# Changes to a minibinder against ribosomal protein uL23

The target is protein uL23 of the large ribosomal subunit, from unclassified Candidatus Melainabacteria.

Target sequence: MAKNISDIIIKPLITEKSTALSQFNKYTFEVAKDASKSAIKNAFEVIFPDRKIKGIQTIKIKGHRRRTKAGYKLPIDSKKAVLTIEGPRIEYFPEVS

Starting binder: GDDDDDEEKFPRALFGLLVAIIEFIKGKGSAGKVFDKAKKLAKIIKKSKNFERELRQLKHMFEEILERVKDNPEARKVIIKVYDEILKLLKEQ

Predicted structure:
Amino acid sequence: MAKNISDIIIKPLITEKSTALSQFNKYTFEVAKDASKSAIKNAFEVIFPDRKIKGIQTIKIKGHRRRTKAGYKLPIDSKKAVLTIEGPRIEYFPEVS
Amino acid sequence: GDDDDDEEKFPRALFGLLVAIIEFIKGKGSAGKVFDKAKKLAKIIKKSKNFERELRQLKHMFEEILERVKDNPEARKVIIKVYDEILKLLKEQ
């Protein structure tokens, strides 16, 4: 409950697809792999209190990293969240086209 | 350090600064972390092909933050100093 918001919402994911989704007020973030939808909602509302969340879709991402060196496969799972919002667009983030 | 081989640029750095400021305001972070994020952001904006747009987005974020803390003069003082530091770094050659 008293976790920092940076422990729940880690960073925005900026890809061609996520940028296209932002035109429809859908914003994609990497989130803690164990974050619940309600934890993500609460953290997002602290960051952006003037936006209302209409929906949250979470997707687990199986990771594999480290090609350099030994690259000893220690997969690091992650999670992304696509948040659909109502309210002003998040103008701090990029828009496509 | 990190692996920052062209992952994000401005939007990630801006978000990182925003979150650091919010955590500072809520007493969960330090001013030093905020300044570190601000310095990283300034370097990104300085080299950006989208300098004017990114500067406008930065100004907008700080305006919203300053309104959020209008009743907290100590926080406002630190936030204004962070903004001024970014502008100073953008002018350095």

The site combines a hydrophobic patch (target I5, I9, P12, I14, F29, V46, I47 and F48) with a loop running from target R89 to E95, which includes Y92. The 93-residue binder meets it with helices 1 and 3. All structures and binding outcomes here are computational estimates, and none has been measured.

Each trial alters the best design so far, called the reference. Changed residues always belong to the binder.

## Trial 1: F10I + I22L

In helix 1, F10 grazes target Y92, while I22 rests against target I5 and I47. For the binder carrying both changes, predicted association is on par with the starting design, which remains the reference. I10 has no steady contact and L22 keeps only target I47, suggesting that the lost contacts are dispensable here.

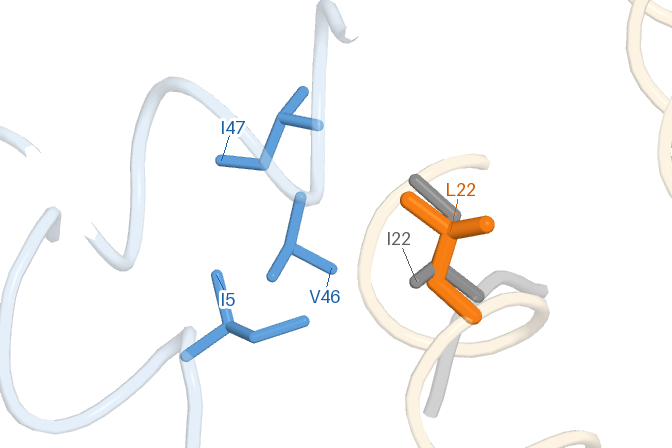
I22L beside target I5, V46 and I47, with the old side chain gray, the new one orange and target residues blue. Here and below, any dashes link polar atoms that lie close in one sampled model; the discussion ignores those that don't recur across predictions.

## Trial 2: L18R + Q57Y

L18 in helix 1 touches target I47, F48 and Y92. Q57 in helix 3 touches target Y92 and hydrogen-bonds to the backbone of target E91. The model says the pair strengthens the interface, and it becomes the reference.

R18 keeps the I47 and F48 contacts and hydrogen-bonds to Y92, despite nearby target R51, while Y57 lies against E91. Arginine's long stem and polar tip may suit the edge of a hydrophobic patch, though neither change is isolated.

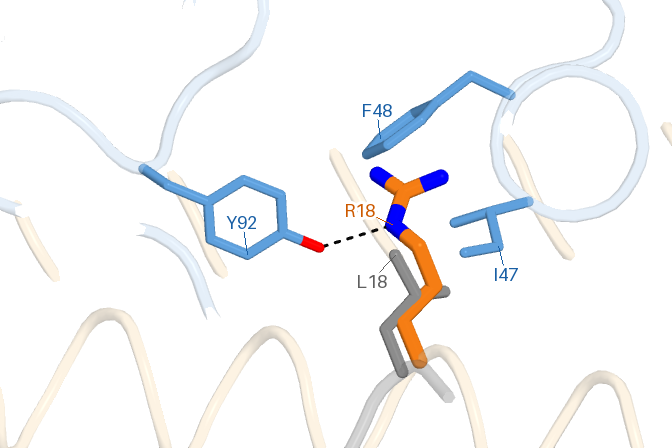
L18R with target I47, F48 and Y92.

## Trial 3: F15Q + E64V

F15 in helix 1 nestles among target I9 through P12, F29, I47, F48 and Y92. E64 in helix 3 forms a salt bridge with target R51, close to target D50. Given these changes, the model expects greatly diminished binding, and the reference stays. The variant cannot be placed reliably on the target, plausibly because it gives up both a central aromatic ring and a charge pair.

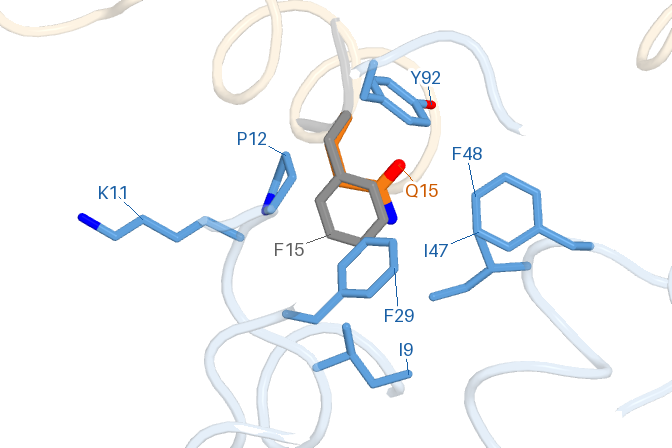
F15Q overlaid on the reference pose, among target residues including F29, I47, F48 and Y92.

## Trial 4: D4E + E23R

In helix 1, D4 has no steady contact and E23 hydrogen-bonds to target S6. The predicted binding verdict is favorable, and both changes are carried forward. R23 touches and hydrogen-bonds to target N4, and binder Y57 gains a hydrogen bond to target R89. E4 makes no lasting contact, so E23R is the likelier contributor, although it is not tested alone.

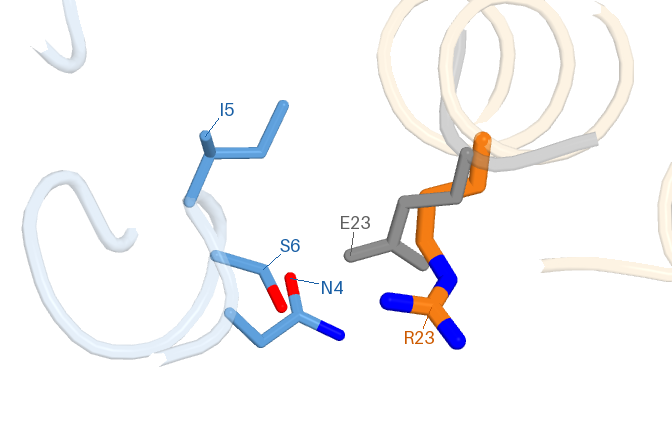
E23R with target N4, I5 and S6.

## Trial 5: E8Q + P11Q

In helix 1, E8 brushes target I14, and P11 sits against target I14 and Y92. In predicted binding, the reference holds a large advantage and is kept.

Both glutamines touch I14 and add backbone hydrogen bonds, Q8 to target I14 and Q11 to target Y92. However, binder R53 leaves target P94, and binder R56 loses its salt bridge with target E95. These helix 3 losses may outweigh the new bonds.

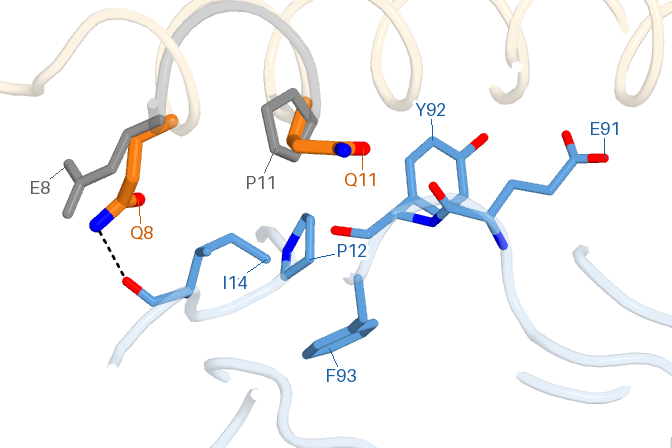
E8Q and P11Q with target P12, I14 and E91 through F93.

## Trial 6: M61A + E63R

In helix 3, M61 only grazes target Y92, and E63 has no steady contact. For this variant, modelled association is strongly disfavored, and the reference stands. Neither new residue holds a target contact, and the bond from binder Y57 to target R89 disappears. The contacts explain little of so large a drop; methionine may support the binder's own fold.

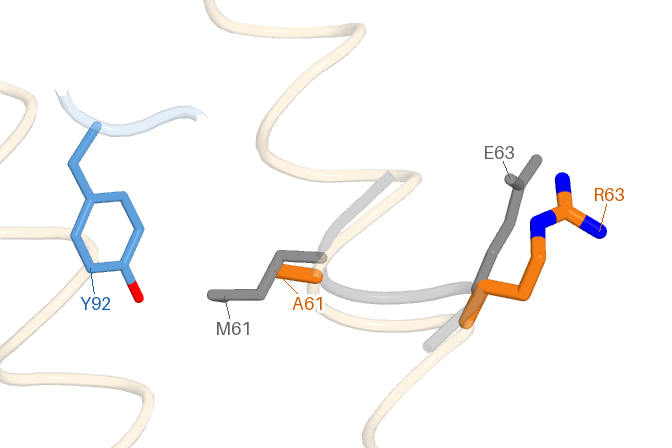
M61A and E63R with target Y92.

## Trial 7: P11Q + R68Q

P11 touches target I14 and Y92. R68 in helix 3 lies against target P49 and hydrogen-bonds to the backbone of target V46. The model says the pair greatly weakens the interface, so it is dropped.

Q68 keeps P49 but loses the hydrogen bond. Q11 again bonds to the Y92 backbone while helix 3 loses target P94 and E95. This repetition implicates P11Q without clearing R68Q.

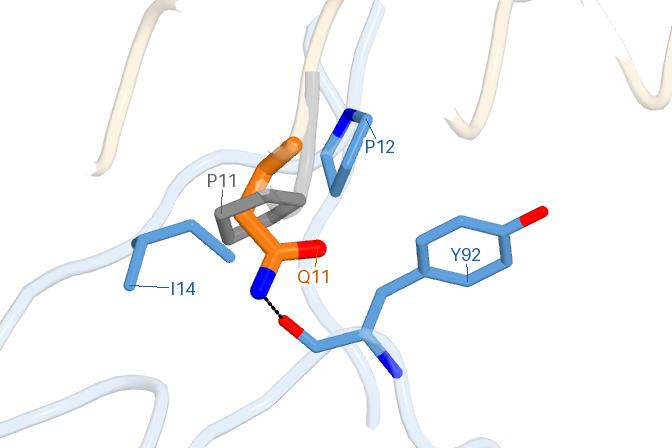
P11Q with target P12, I14 and Y92.

## Trial 8: E8F + L14V

E8 lightly touches target I14, and L14 in helix 1 rests against target Y92. Given this pair, expected binding is much diminished, and the reference is retained. F8 settles against I14, but V14 scarcely reaches Y92, and binder R18 loses its hydrogen bond to that tyrosine. A looser grip on Y92 is one plausible cause.

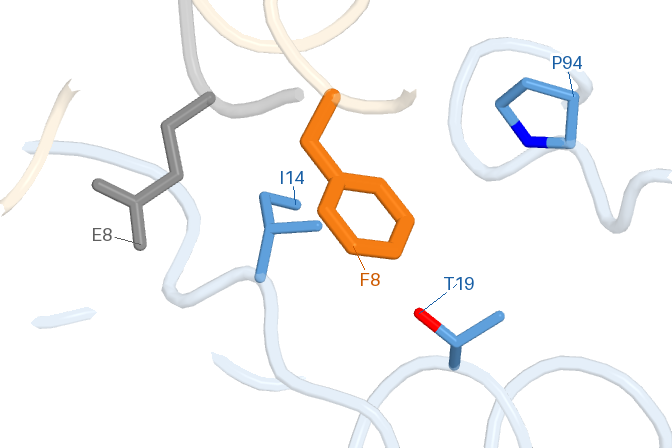
E8F with target I14, T19 and P94.

## Trial 9: P11F + K59R

P11 contacts target I14 and Y92, while K59 in helix 3 has no steady partner. The computed binding verdict is neutral, leaving the reference in place. F11 spreads across target I14 and E91 through P94, and R59 stays uninvolved. The ring's broader contact may offset losses elsewhere, including that between binder R53 and target P94.

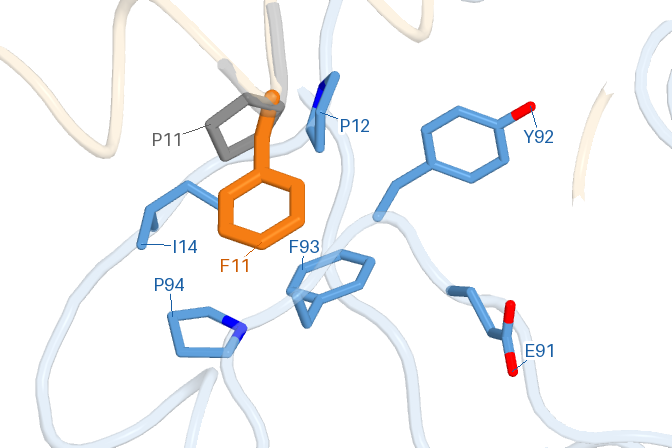
P11F with target P12, I14 and E91 through P94.

## Trial 10: P11V

This change alone replaces the proline lying against target I14 and Y92. Predicted binding gives the reference a wide advantage, and it stays. V11 touches target P12 and I14 but loses Y92, and helix 3 loses contact with target R89 and P94. Hydrophobicity alone seems insufficient here, and the side chain's shape probably matters.

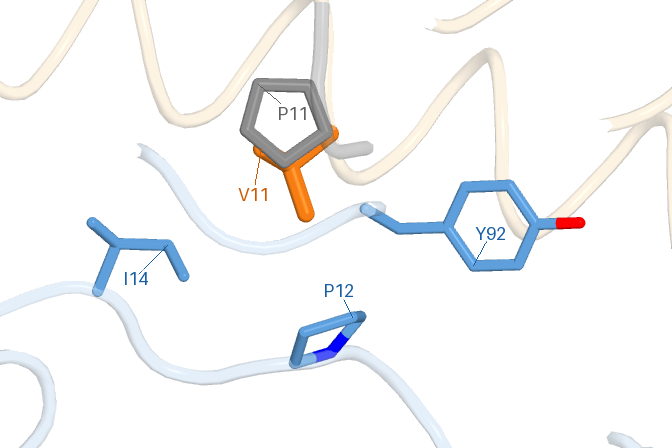
P11V with target P12, I14 and Y92.

## Trial 11: R56E + M61K

In helix 3, R56 forms a salt bridge with target E95, and M61 skims target Y92. Predicted association is strongly disfavored for this variant, which is set aside. No dependable binding arrangement emerges. Glutamate would probably repel E95, and lysine may disturb a hydrophobic position, but the two effects cannot be separated.

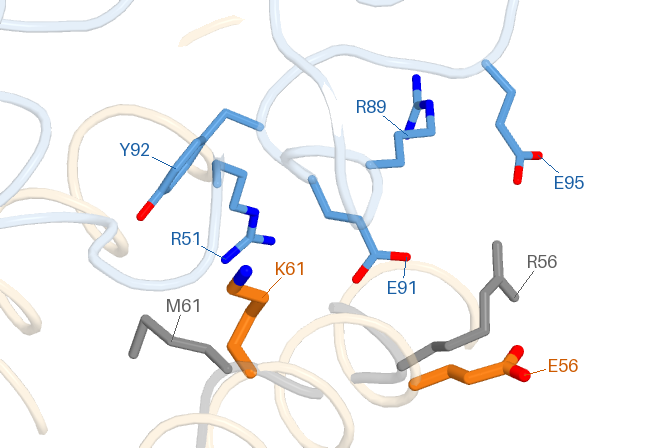
R56E and M61K overlaid on the reference pose, with target R51, R89, E91, Y92 and E95.

## Trial 12: R53F + R68F

In helix 3, R53 leans on target P94, while R68 touches target P49 and bonds to the backbone of target V46. The model says these changes sharply weaken the interface, and neither is kept. F53 only brushes target E95, and F68 lies against target P49 and D50. Phenylalanine cannot replace the hydrogen bond and probably suits these acidic surroundings poorly.

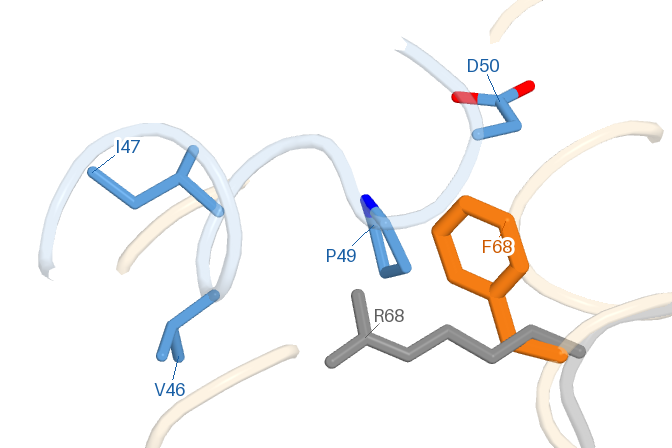
R68F with target V46, I47, P49 and D50.

## Trial 13: I22V

In the current reference, I22 touches only target I47. Given valine here, the model expects improved binding, and the variant becomes the reference. V22 contacts target I5 and V46 instead, while binder R18 loses a hydrogen bond to the I47 backbone. The smaller side chain may fit this hydrophobic corner better than isoleucine or leucine.

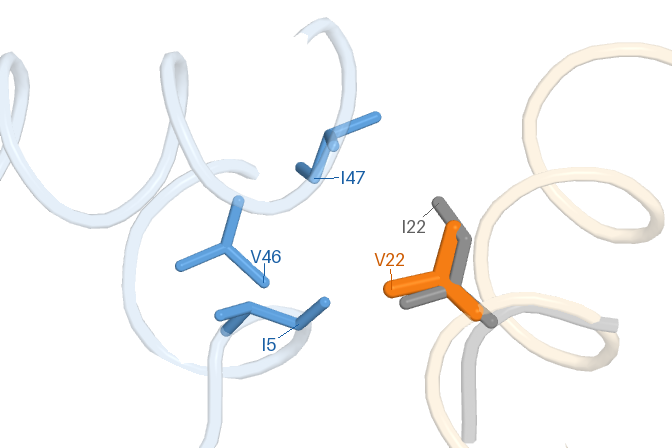
I22V with target I5, V46 and I47.

## Trial 14: H60L

H60 in helix 3 touches and hydrogen-bonds to target E91. The predicted binding verdict is unfavorable, so histidine stays. L60 has no steady contact, and binder E64 now lies near the like-charged E91. This target glutamate appears to prefer a hydrogen-bond donor.

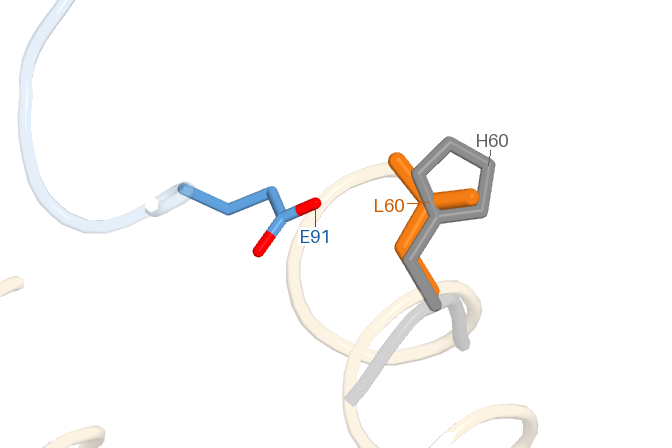
H60L with target E91.

## Trial 15: E64D

E64 forms a salt bridge with target R51 beside target D50. In modelled binding, the advantage goes to the reference, which is kept. D64 retains the charge but makes only glancing contact with R51. One carbon shorter, aspartate probably lacks the reach for the bridge.

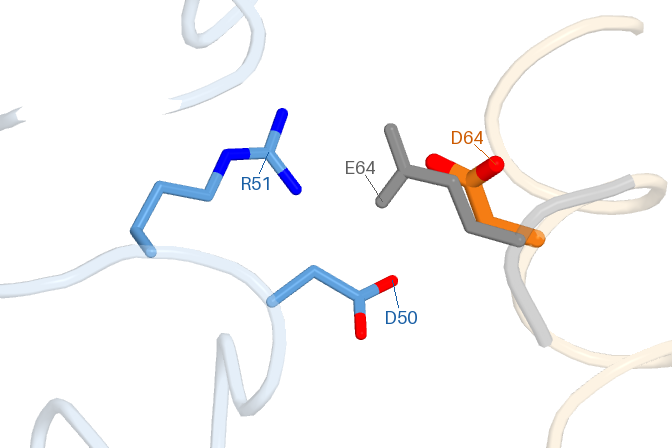
E64D with target D50 and R51.

## Trial 16: E8Q + R12T

In helix 1, E8 now rests against target I14, and R12 touches the like-charged target K11. For the binder carrying both changes, predicted association is favored, and it becomes the reference.

Q8 hydrogen-bonds to the backbone of target P12 and I14, while T12 keeps the K11 contact without the repulsion. Either may help. The result also suggests that P11Q was the main liability in trial 5.

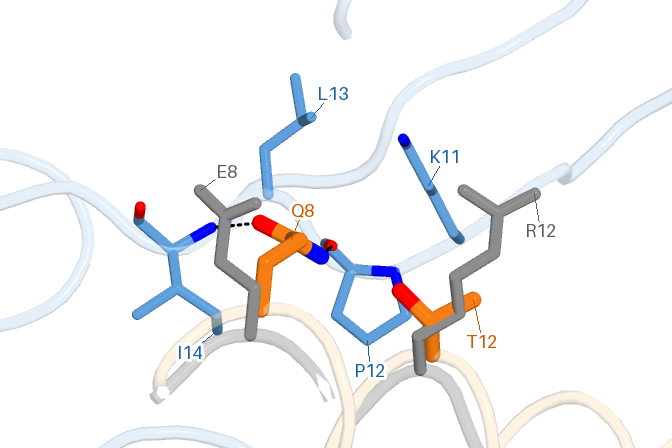
E8Q and R12T with target K11, P12, L13 and I14.

## Trial 17: F15N

F15 still sits among target I9 through P12, F29, I47, F48 and Y92. The model says asparagine greatly weakens the interface, and the reference stands. The variant has no trustworthy placement on the target. A small polar side chain presumably cannot fill this hydrophobic pocket, consistent with the F15Q variant.

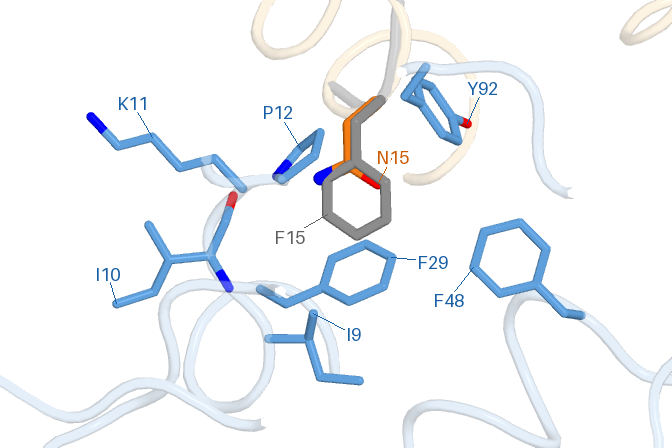
F15N overlaid on the reference pose, among target residues including P12, F29, F48 and Y92.

## The final design

The best design comes from trial 16 and carries D4E + E8Q + R12T + L18R + I22V + E23R + Q57Y. It is predicted to bind far better than the start, with a confidently modelled interface.

Final binder: GDDEDDEQKFPTALFGLRVAIVRFIKGKGSAGKVFDKAKKLAKIIKKSKNFERELRYLKHMFEEILERVKDNPEARKVIIKVYDEILKLLKEQ

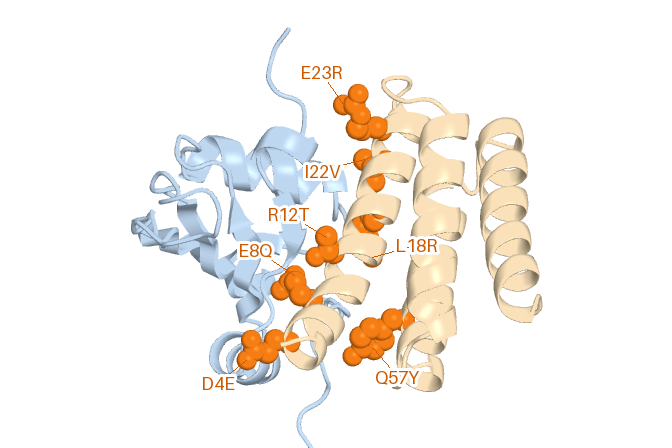
The final complex, with the target pale blue, the binder pale orange and side chains that differ from the start as orange spheres.

## What the target favors in a binder

The predictions favor a hydrophobic center on binder helix 1: F15 in the pocket around target F29, I47 and F48, P11 beside target I14 and Y92, and a compact V22 against target I5 and V46. Paired changes also support L14 and R18 against target Y92, with R18 supplying a hydrogen bond.

Around this center, they favor polar side chains of matching charge and reach. Binder H60 bonds to target E91, and E64 bridges to target R51. Evidence from paired changes supports R56 opposite target E95, Q8 and R68 as donors to the target backbone, neutral T12 beside target K11, R23 at target N4, and Y57 along the target loop.

The predictions disfavor polar amides at binder position 15, valine or glutamine at 11, leucine at 60 and aspartate at 64. Replacing M61 or R68 also warrants caution, although each is changed only alongside another residue. Added contacts alone do not ensure better predicted binding, particularly when existing ones to the target's R89 to E95 loop are lost.